# Designing a minibinder for the dynein gamma chain protein

The target is the dynein gamma chain protein from the Terrabacteria group, possibly a single domain of it.

Target sequence: MCTNGVNTSQFESMIDMADDYVAVGYRWTHKMAHMAEDGGFASASEKLHAAQALLADARALLDEAKLCVEEGVTVSNGITAKRV

Starting binder: MSIFEIMWRLIASGDKEAQAAVFKALDRALRVARQAKREGNTQFANSILRDGIYVLKMSLEHVSESDREARARLESLLRQHEEVLNQ

Modelled complex:
């Protein structure tokens, strides 16, 4: 069994907090890509769009990590895939 | 440039979607810090709160004085962060 449910819920909230920070970085990188494009820095803009794609991948992994925590709690409590 | 500098620069930009994303992050950080204090993880909570306070104070310094909605939200969040820090 993991820690009590309060610790697990807090850990999931910490993952969501990390996801919120990545989302902020995604928006900033998008603004920088536009600035680069407007300024005629096409190669920099291309790299910034590639960085955005990597940030989107990071968010998907954070979602998966949260689901793994939920699955671990469900298995530890003997409850499988129930919905209330 | 740290993520916290990015946050207040996004607030100062006036871009409402960017501001909303930063407010969501600050609100989540506040809730995480509150729960951490309940659990006795005070140093962790205070680290989160100090970072949030930096963002909030710098945002108030740099956001347009005419952006009353953003300023009201910033002041409310700042007050809440400071209250939890002092617990």
């Amino acid at each position: 069994m993991c820690t009590n449910g309060v610790n697990t819920s807090q850990f999931e909230s910490m993952i969501d907090m990390a996801d919120d920070y990545v989302a902020v970085g995604y928006r900033w990188t998008h603004k920088m890509a536009h600035m680069a494009e407007d300024g005629g820095f096409a190669s920099a803009s291309e790299k910034l769009h590639a960085a955005q794609a990597l940030l989107a991948d990071a968010r998907a992994l954070l979602d998966e990590a949260k689901l793994c925590v939920e699955e671990g709690v469900t298995v530890s409590n003997g409850i499988t895939a129930k919905r209330v | 440039m740290s993520i916290f500098e990015i946050m207040w620069r996004l607030i100062a930009s006036g871009d409402k979607e960017a501001q909303a994303a930063v407010f969501k992050a600050l609100d989540r950080a506040l809730r995480v810090a509150r729960q951490a204090k309940r659990e006795g993880n005070t140093q962790f909570a205070n680290s989160i709160l100090r970072d949030g306070i930096y963002v909030l104070k710098m945002s108030l310094e740099h956001v347009s004085e005419s952006d009353r909605e953003a300023r009201a939200r910033l002041e409310s969040l700042l007050r809440q962060h400071e209250e939890v820090l002092n617990q």

All structures and outcomes here are model predictions, and none comes from an experiment.

## M1F

What happens when the binder's first residue, in a loop, becomes phenylalanine?

Predicted affinity falls. F1 rests against target W28, just as the methionine does, and binder A25 gains contact with target D20. These contacts do not explain the decline. The starting design remains the running best.

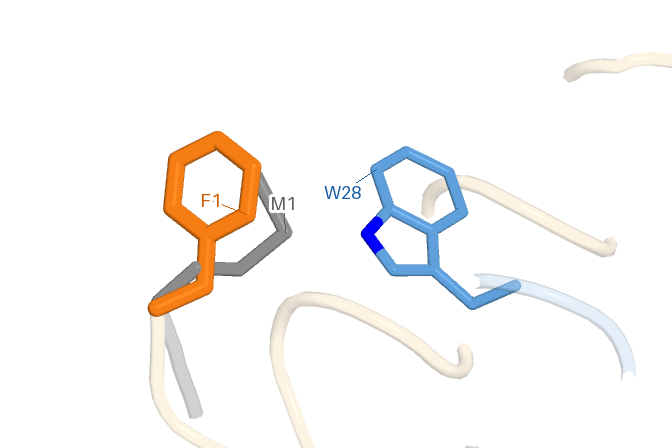
M1F beside target W28, with the old side chain in gray, the new one in orange and target residues in blue. These views use one predicted model apiece and draw its polar contacts as dashes; some don't hold up in repeat predictions, and the text doesn't count them.

## E39Y

How does a tyrosine fare at position 39, in the binder's second helix?

Predicted affinity decreases sharply, and E39 stays. The glutamate only grazes target N7 and Q10, while the tyrosine candidate has no reliably modelled placement on the target. A bulky ring may fit this polar edge poorly, but there are no dependable contacts to confirm it.

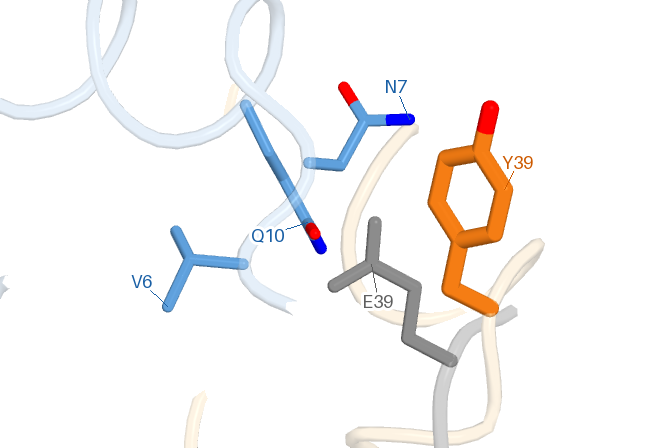
E39Y with target V6, N7 and Q10.

## S13G/A18D/Q35K

What comes of a glycine in the first helix, with an aspartate and a lysine in the second?

Predicted affinity rises, and this candidate becomes the running best. Where binder A18 hardly reaches target R27, D18 forms salt bridges with R27 and K31, a natural match of opposite charges. K35 trades the glutamine's packing on target Q10 for a hydrogen bond to S9. Position 13 has no lasting target contact either way. The new polar pairings plausibly help, though no change is tested alone.

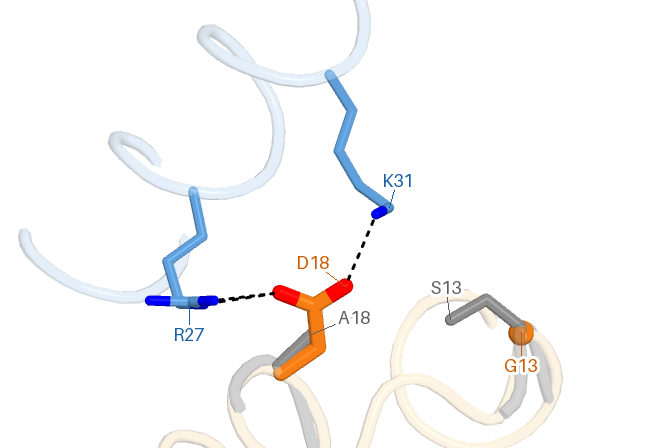
A18D and S13G with target R27 and K31.

## A21R

What does a long, positive side chain do at position 21 of the second helix?

It lowers predicted affinity, so the alanine is kept. Binder A21 only brushes target V24 and R27, whereas R21 lies against both and against A23. However, it also brings its charge close to target R59, and binder I3 loses contact with target Y21. Repulsion may outweigh the added packing.

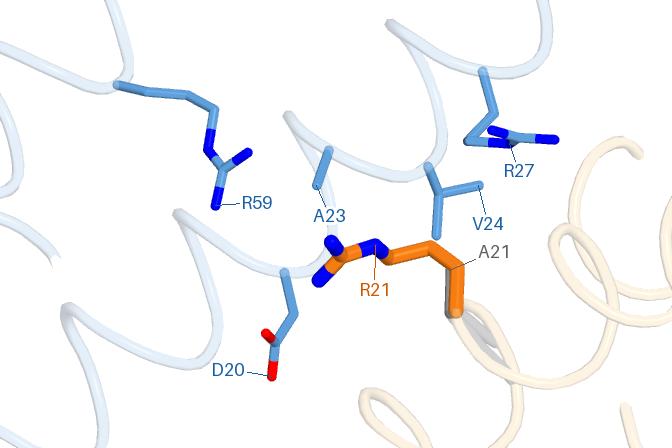
A21R with target D20, A23, V24, R27 and R59.

## D18G/R28K/F44H

How does the binder respond to glycine and lysine in its second helix and histidine in its third?

Predicted affinity falls steeply, and the running best is unchanged. The model cannot place this candidate with confidence. The changes remove D18, which pairs with target R27 and K31; R28, which pairs with target D16 and D20; and F44, which leans on target M14. Disturbing these anchors together may be too much, but the blame cannot be divided.

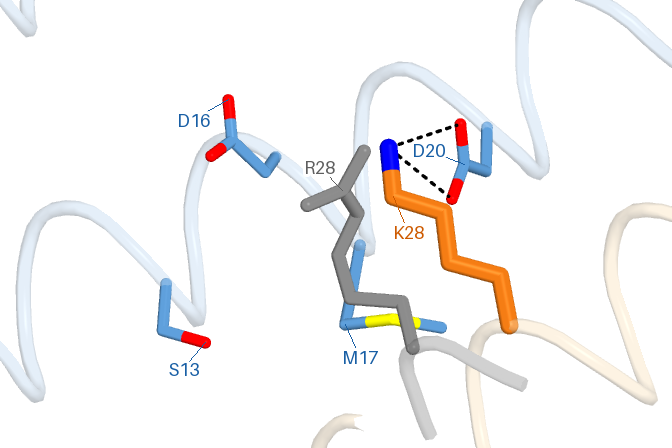
R28K with target S13, D16, M17 and D20.

## V32Y

What follows when valine 32, in the second helix, grows into a tyrosine?

Predicted affinity decreases, and V32 is retained. The valine sits against target S13 and M17. The tyrosine keeps those neighbors, extends to M14 and Q10, and hydrogen-bonds to Q10. More contact is no guarantee of a better fit, and the ring may simply be too large here.

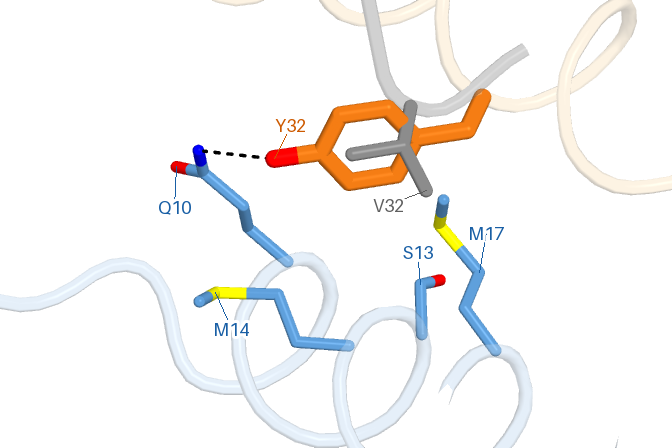
V32Y with target Q10, S13, M14 and M17.

## N46E

What is the effect of a negative charge at position 46, in the third helix?

Predicted affinity holds about level, and the change is not adopted. Neither asparagine nor glutamate makes lasting contact with the target, which probably explains the indifference. Binder I3 loses its contact with target Y21 at no evident cost.

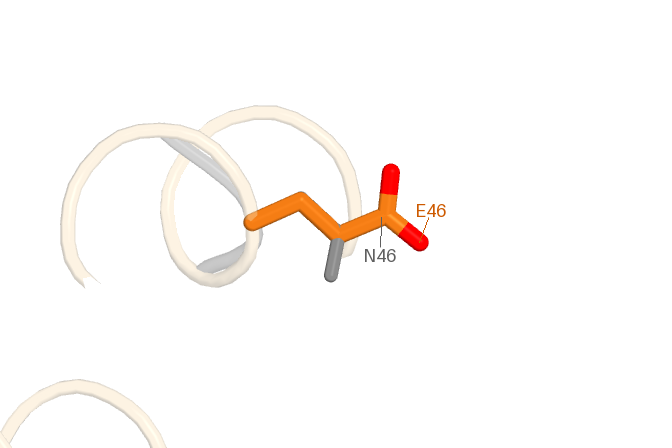
N46E, with no target residue near enough to be drawn.

## I3F/E17D/K35F

What about phenylalanines in the first and second helices, together with a shorter acid at position 17?

Predicted affinity falls, and none of the changes is kept. Binder F3 covers target Y21 and V24 as the isoleucine does. D17 gives up the glutamate's salt bridge to target R27, and F35 exchanges the hydrogen bond to target S9 for packing on Q10. Contacts also shift along the second helix, so the cause cannot be singled out.

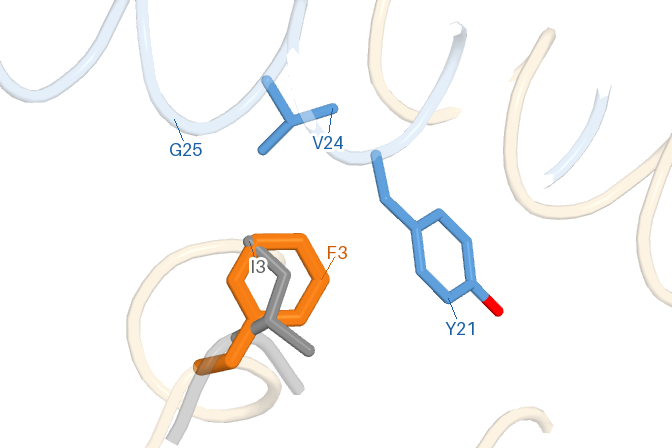
I3F with target Y21, V24 and G25.

## A21V

How does valine do in place of the binder's alanine 21?

Predicted affinity increases, making this the running best. V21 settles against target A23, V24 and R27, and binder F4 regains contact with target Y21. Arginine reaches the same residues from this position, but valine does so without putting a positive charge near target R59. A compact, nonpolar side chain appears to fill the space the alanine leaves.

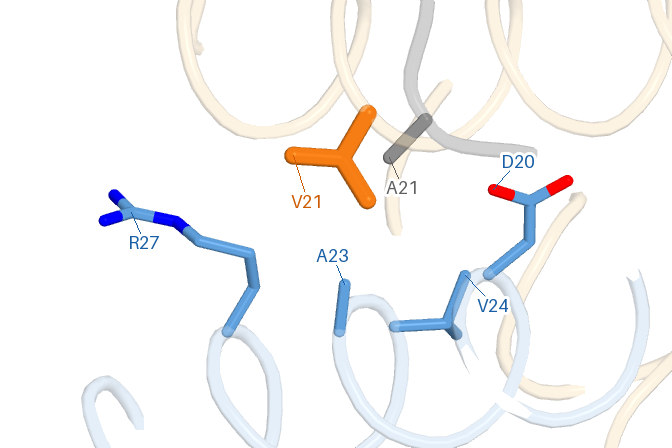
A21V with target D20, A23, V24 and R27.

## F4Y/R28E/K35M

What results from a tyrosine in the first helix, plus glutamate and methionine in the second?

There is a large decrease in predicted affinity, and the running best stands. Binder R28 forms salt bridges with target D16 and D20, whereas E28 confronts them with their own charge. Y4 loses most of the phenylalanine's contact with target Y21, and M35 lies against target S9 and Q10 without the lysine's hydrogen bond. Binder K24 picks up a salt bridge to target D20. The charge reversal is the likeliest cause, though it is not isolated.

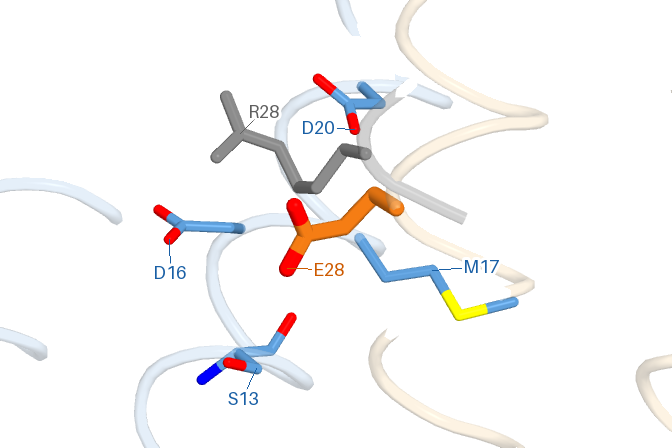
R28E with target S13, D16, M17 and D20.

## F44W

What does a larger aromatic ring do at position 44, in the third helix?

Predicted affinity rises, and W44 joins the running best. Both phenylalanine and tryptophan press against target Q10 and M14, so new partners do not explain the gain. The broader ring may cover those flexible side chains more fully.

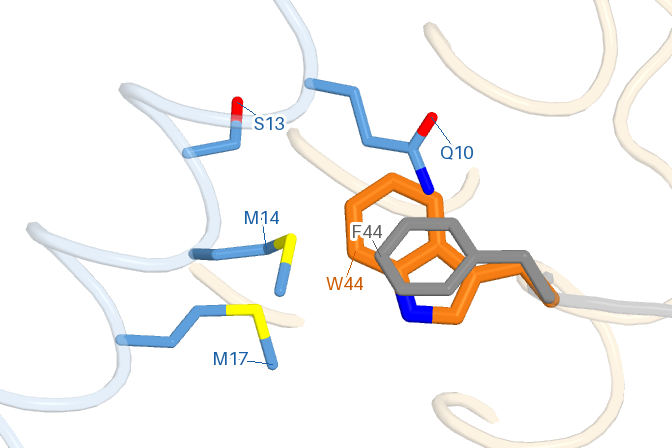
F44W with target Q10, S13, M14 and M17.

## I3L/I6V/V21G

What happens with leucine and valine in the first helix and glycine in the second?

Predicted affinity falls a long way, and the candidate is set aside. Binder L3 still meets target Y21 and V24, and V6 still meets target W28. G21, however, abandons the valine's packing on target A23 and R27 and scarcely reaches V24, while binder M7 also loses V24. Glycine may empty this site and loosen the helix, although the other changes could contribute.

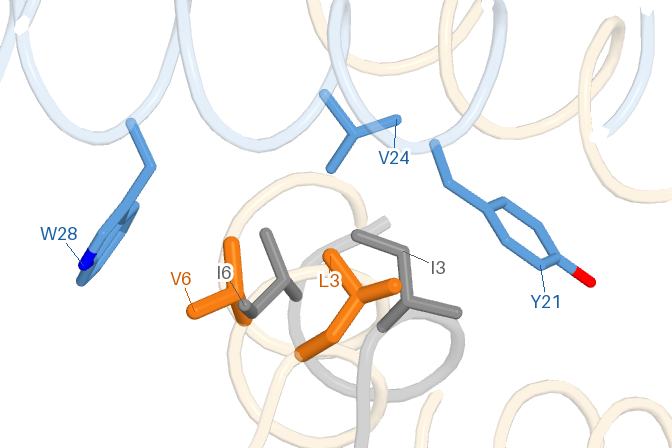
I3L and I6V with target Y21, V24 and W28.

## V32A

How does the binder fare with alanine at position 32?

Predicted affinity decreases, so the valine stays. A32 loses target M17 and only skims S13. Nearby, binder R28 gains a salt bridge to target D19 but no longer packs against M17 or D20. With tyrosine also doing worse, this site seems to suit a side chain of valine's size.

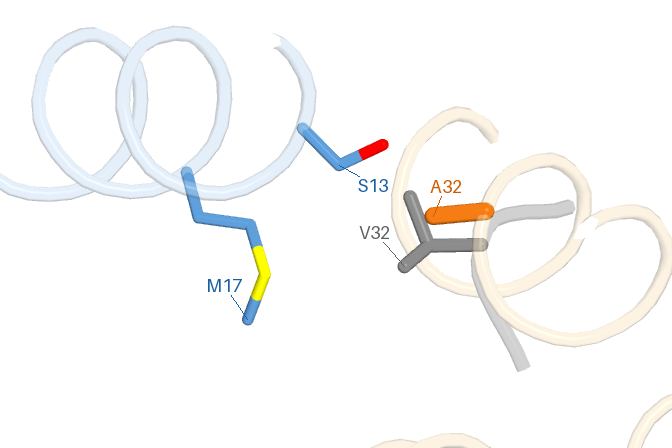
V32A with target S13 and M17.

## R9K

What does swapping arginine for lysine do at position 9, in the first helix?

Predicted affinity is essentially unchanged, and R9 remains. Both side chains lie against target W28. Each offers a long carbon chain with a positive tip, which suits an aromatic ring and may make them interchangeable here.

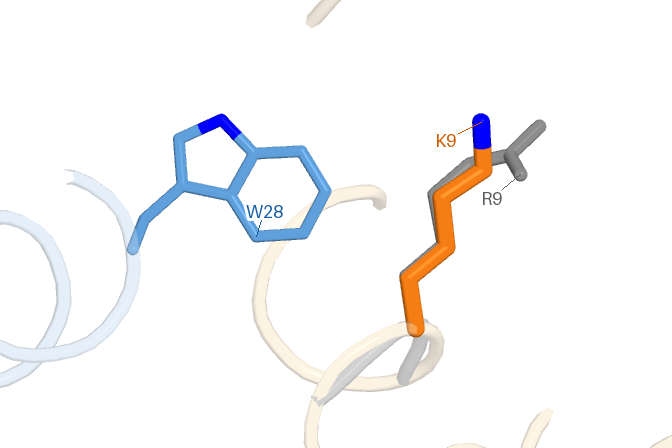
R9K with target W28.

## E17Y

What comes of replacing glutamate 17, in the second helix, with tyrosine?

The result is a steep fall in predicted affinity, and E17 is kept. The glutamate forms a salt bridge with target R27, which the tyrosine hardly touches. That lost bond need not be the cause by itself: a bulky, uncharged ring may be poorly suited to this charged part of the interface.

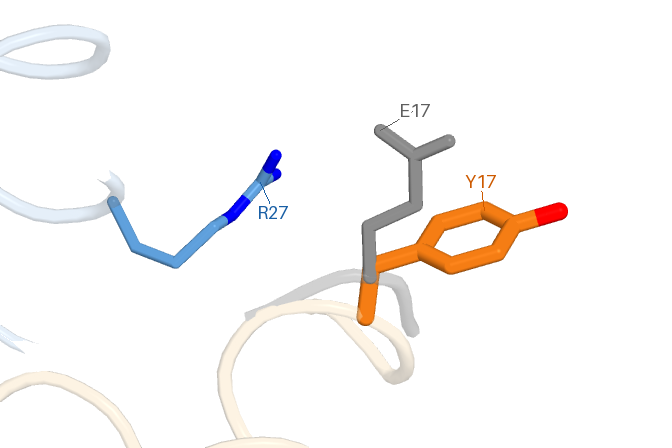
E17Y with target R27.

## M7F

How does phenylalanine compare with methionine at position 7, in the first helix?

Predicted affinity decreases greatly, leaving M7 in place. F7 contacts target Y21 and V24, as the methionine does, but binder I3 loses both. The rigid ring may crowd its neighbor off the surface, where flexible methionine leaves room to share it.

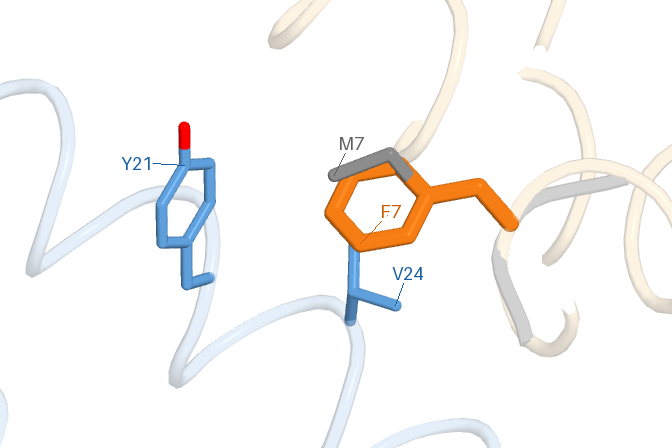
M7F with target Y21 and V24.

## E17D

What does aspartate do at binder position 17 when it is the only change?

Predicted affinity stays about the same, and the running best keeps E17. The shorter acid loses the salt bridge and only grazes target R27, which binder D15 and D18 also engage in the running best. That bridge therefore looks dispensable, and the tyrosine's penalty more likely reflects its bulk or missing charge.

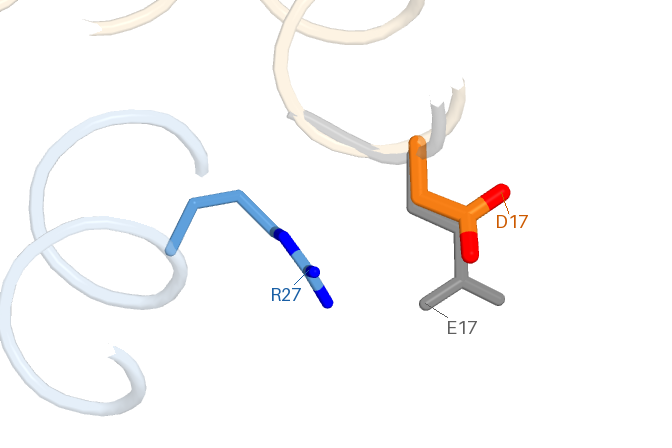
E17D with target R27.

## The best design

The best design overall carries S13G/A18D/A21V/Q35K/F44W. Its predicted affinity is far higher than that of the starting binder, and its interface is modelled with confidence.

Final sequence: MSIFEIMWRLIAGGDKEDQAVVFKALDRALRVARKAKREGNTQWANSILRDGIYVLKMSLEHVSESDREARARLESLLRQHEEVLNQ

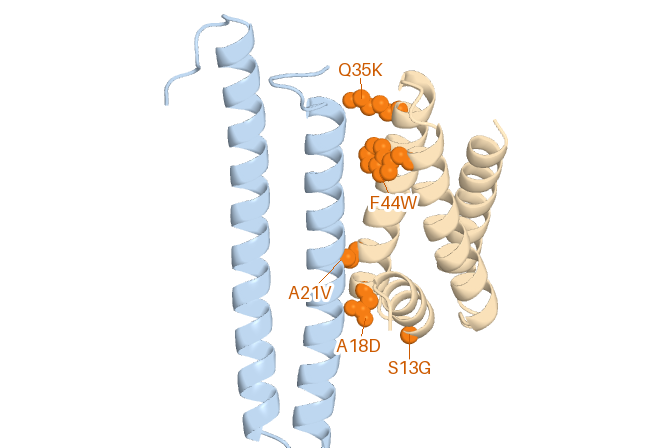
The whole final complex, with the target in pale blue, the binder in pale orange and the side chains that differ from the start as orange spheres.

## What the target wants from a binder

The predictions favor nonpolar side chains of well-matched size. Binder I3, F4 and M7 cover target Y21, with I3 and M7 also on V24, while I6, L10 and a long basic residue at position 9 rest on target W28. Valine suits position 21, against target A23, V24 and R27, and position 32, against target S13 and M17. In the third helix, tryptophan is favored over phenylalanine at position 44, on target Q10 and M14, and I48 meets target M17.

They also favor complementary charges. Acids at binder positions 15, 17 and 18 face target R27, with D18 also reaching K31, and either acid serves at position 17. Binder R28 pairs with target D16 and D20, and K35 hydrogen-bonds to target S9. The support for D18, R28 and K35 comes from contacts and combined changes only.

The predictions argue against phenylalanine at binder positions 1 and 7, tyrosine at 17, 32 and 39, alanine at 32 and arginine at 21. Glycine at 21 and an acid at 28 also look best avoided, though each appears only alongside other changes.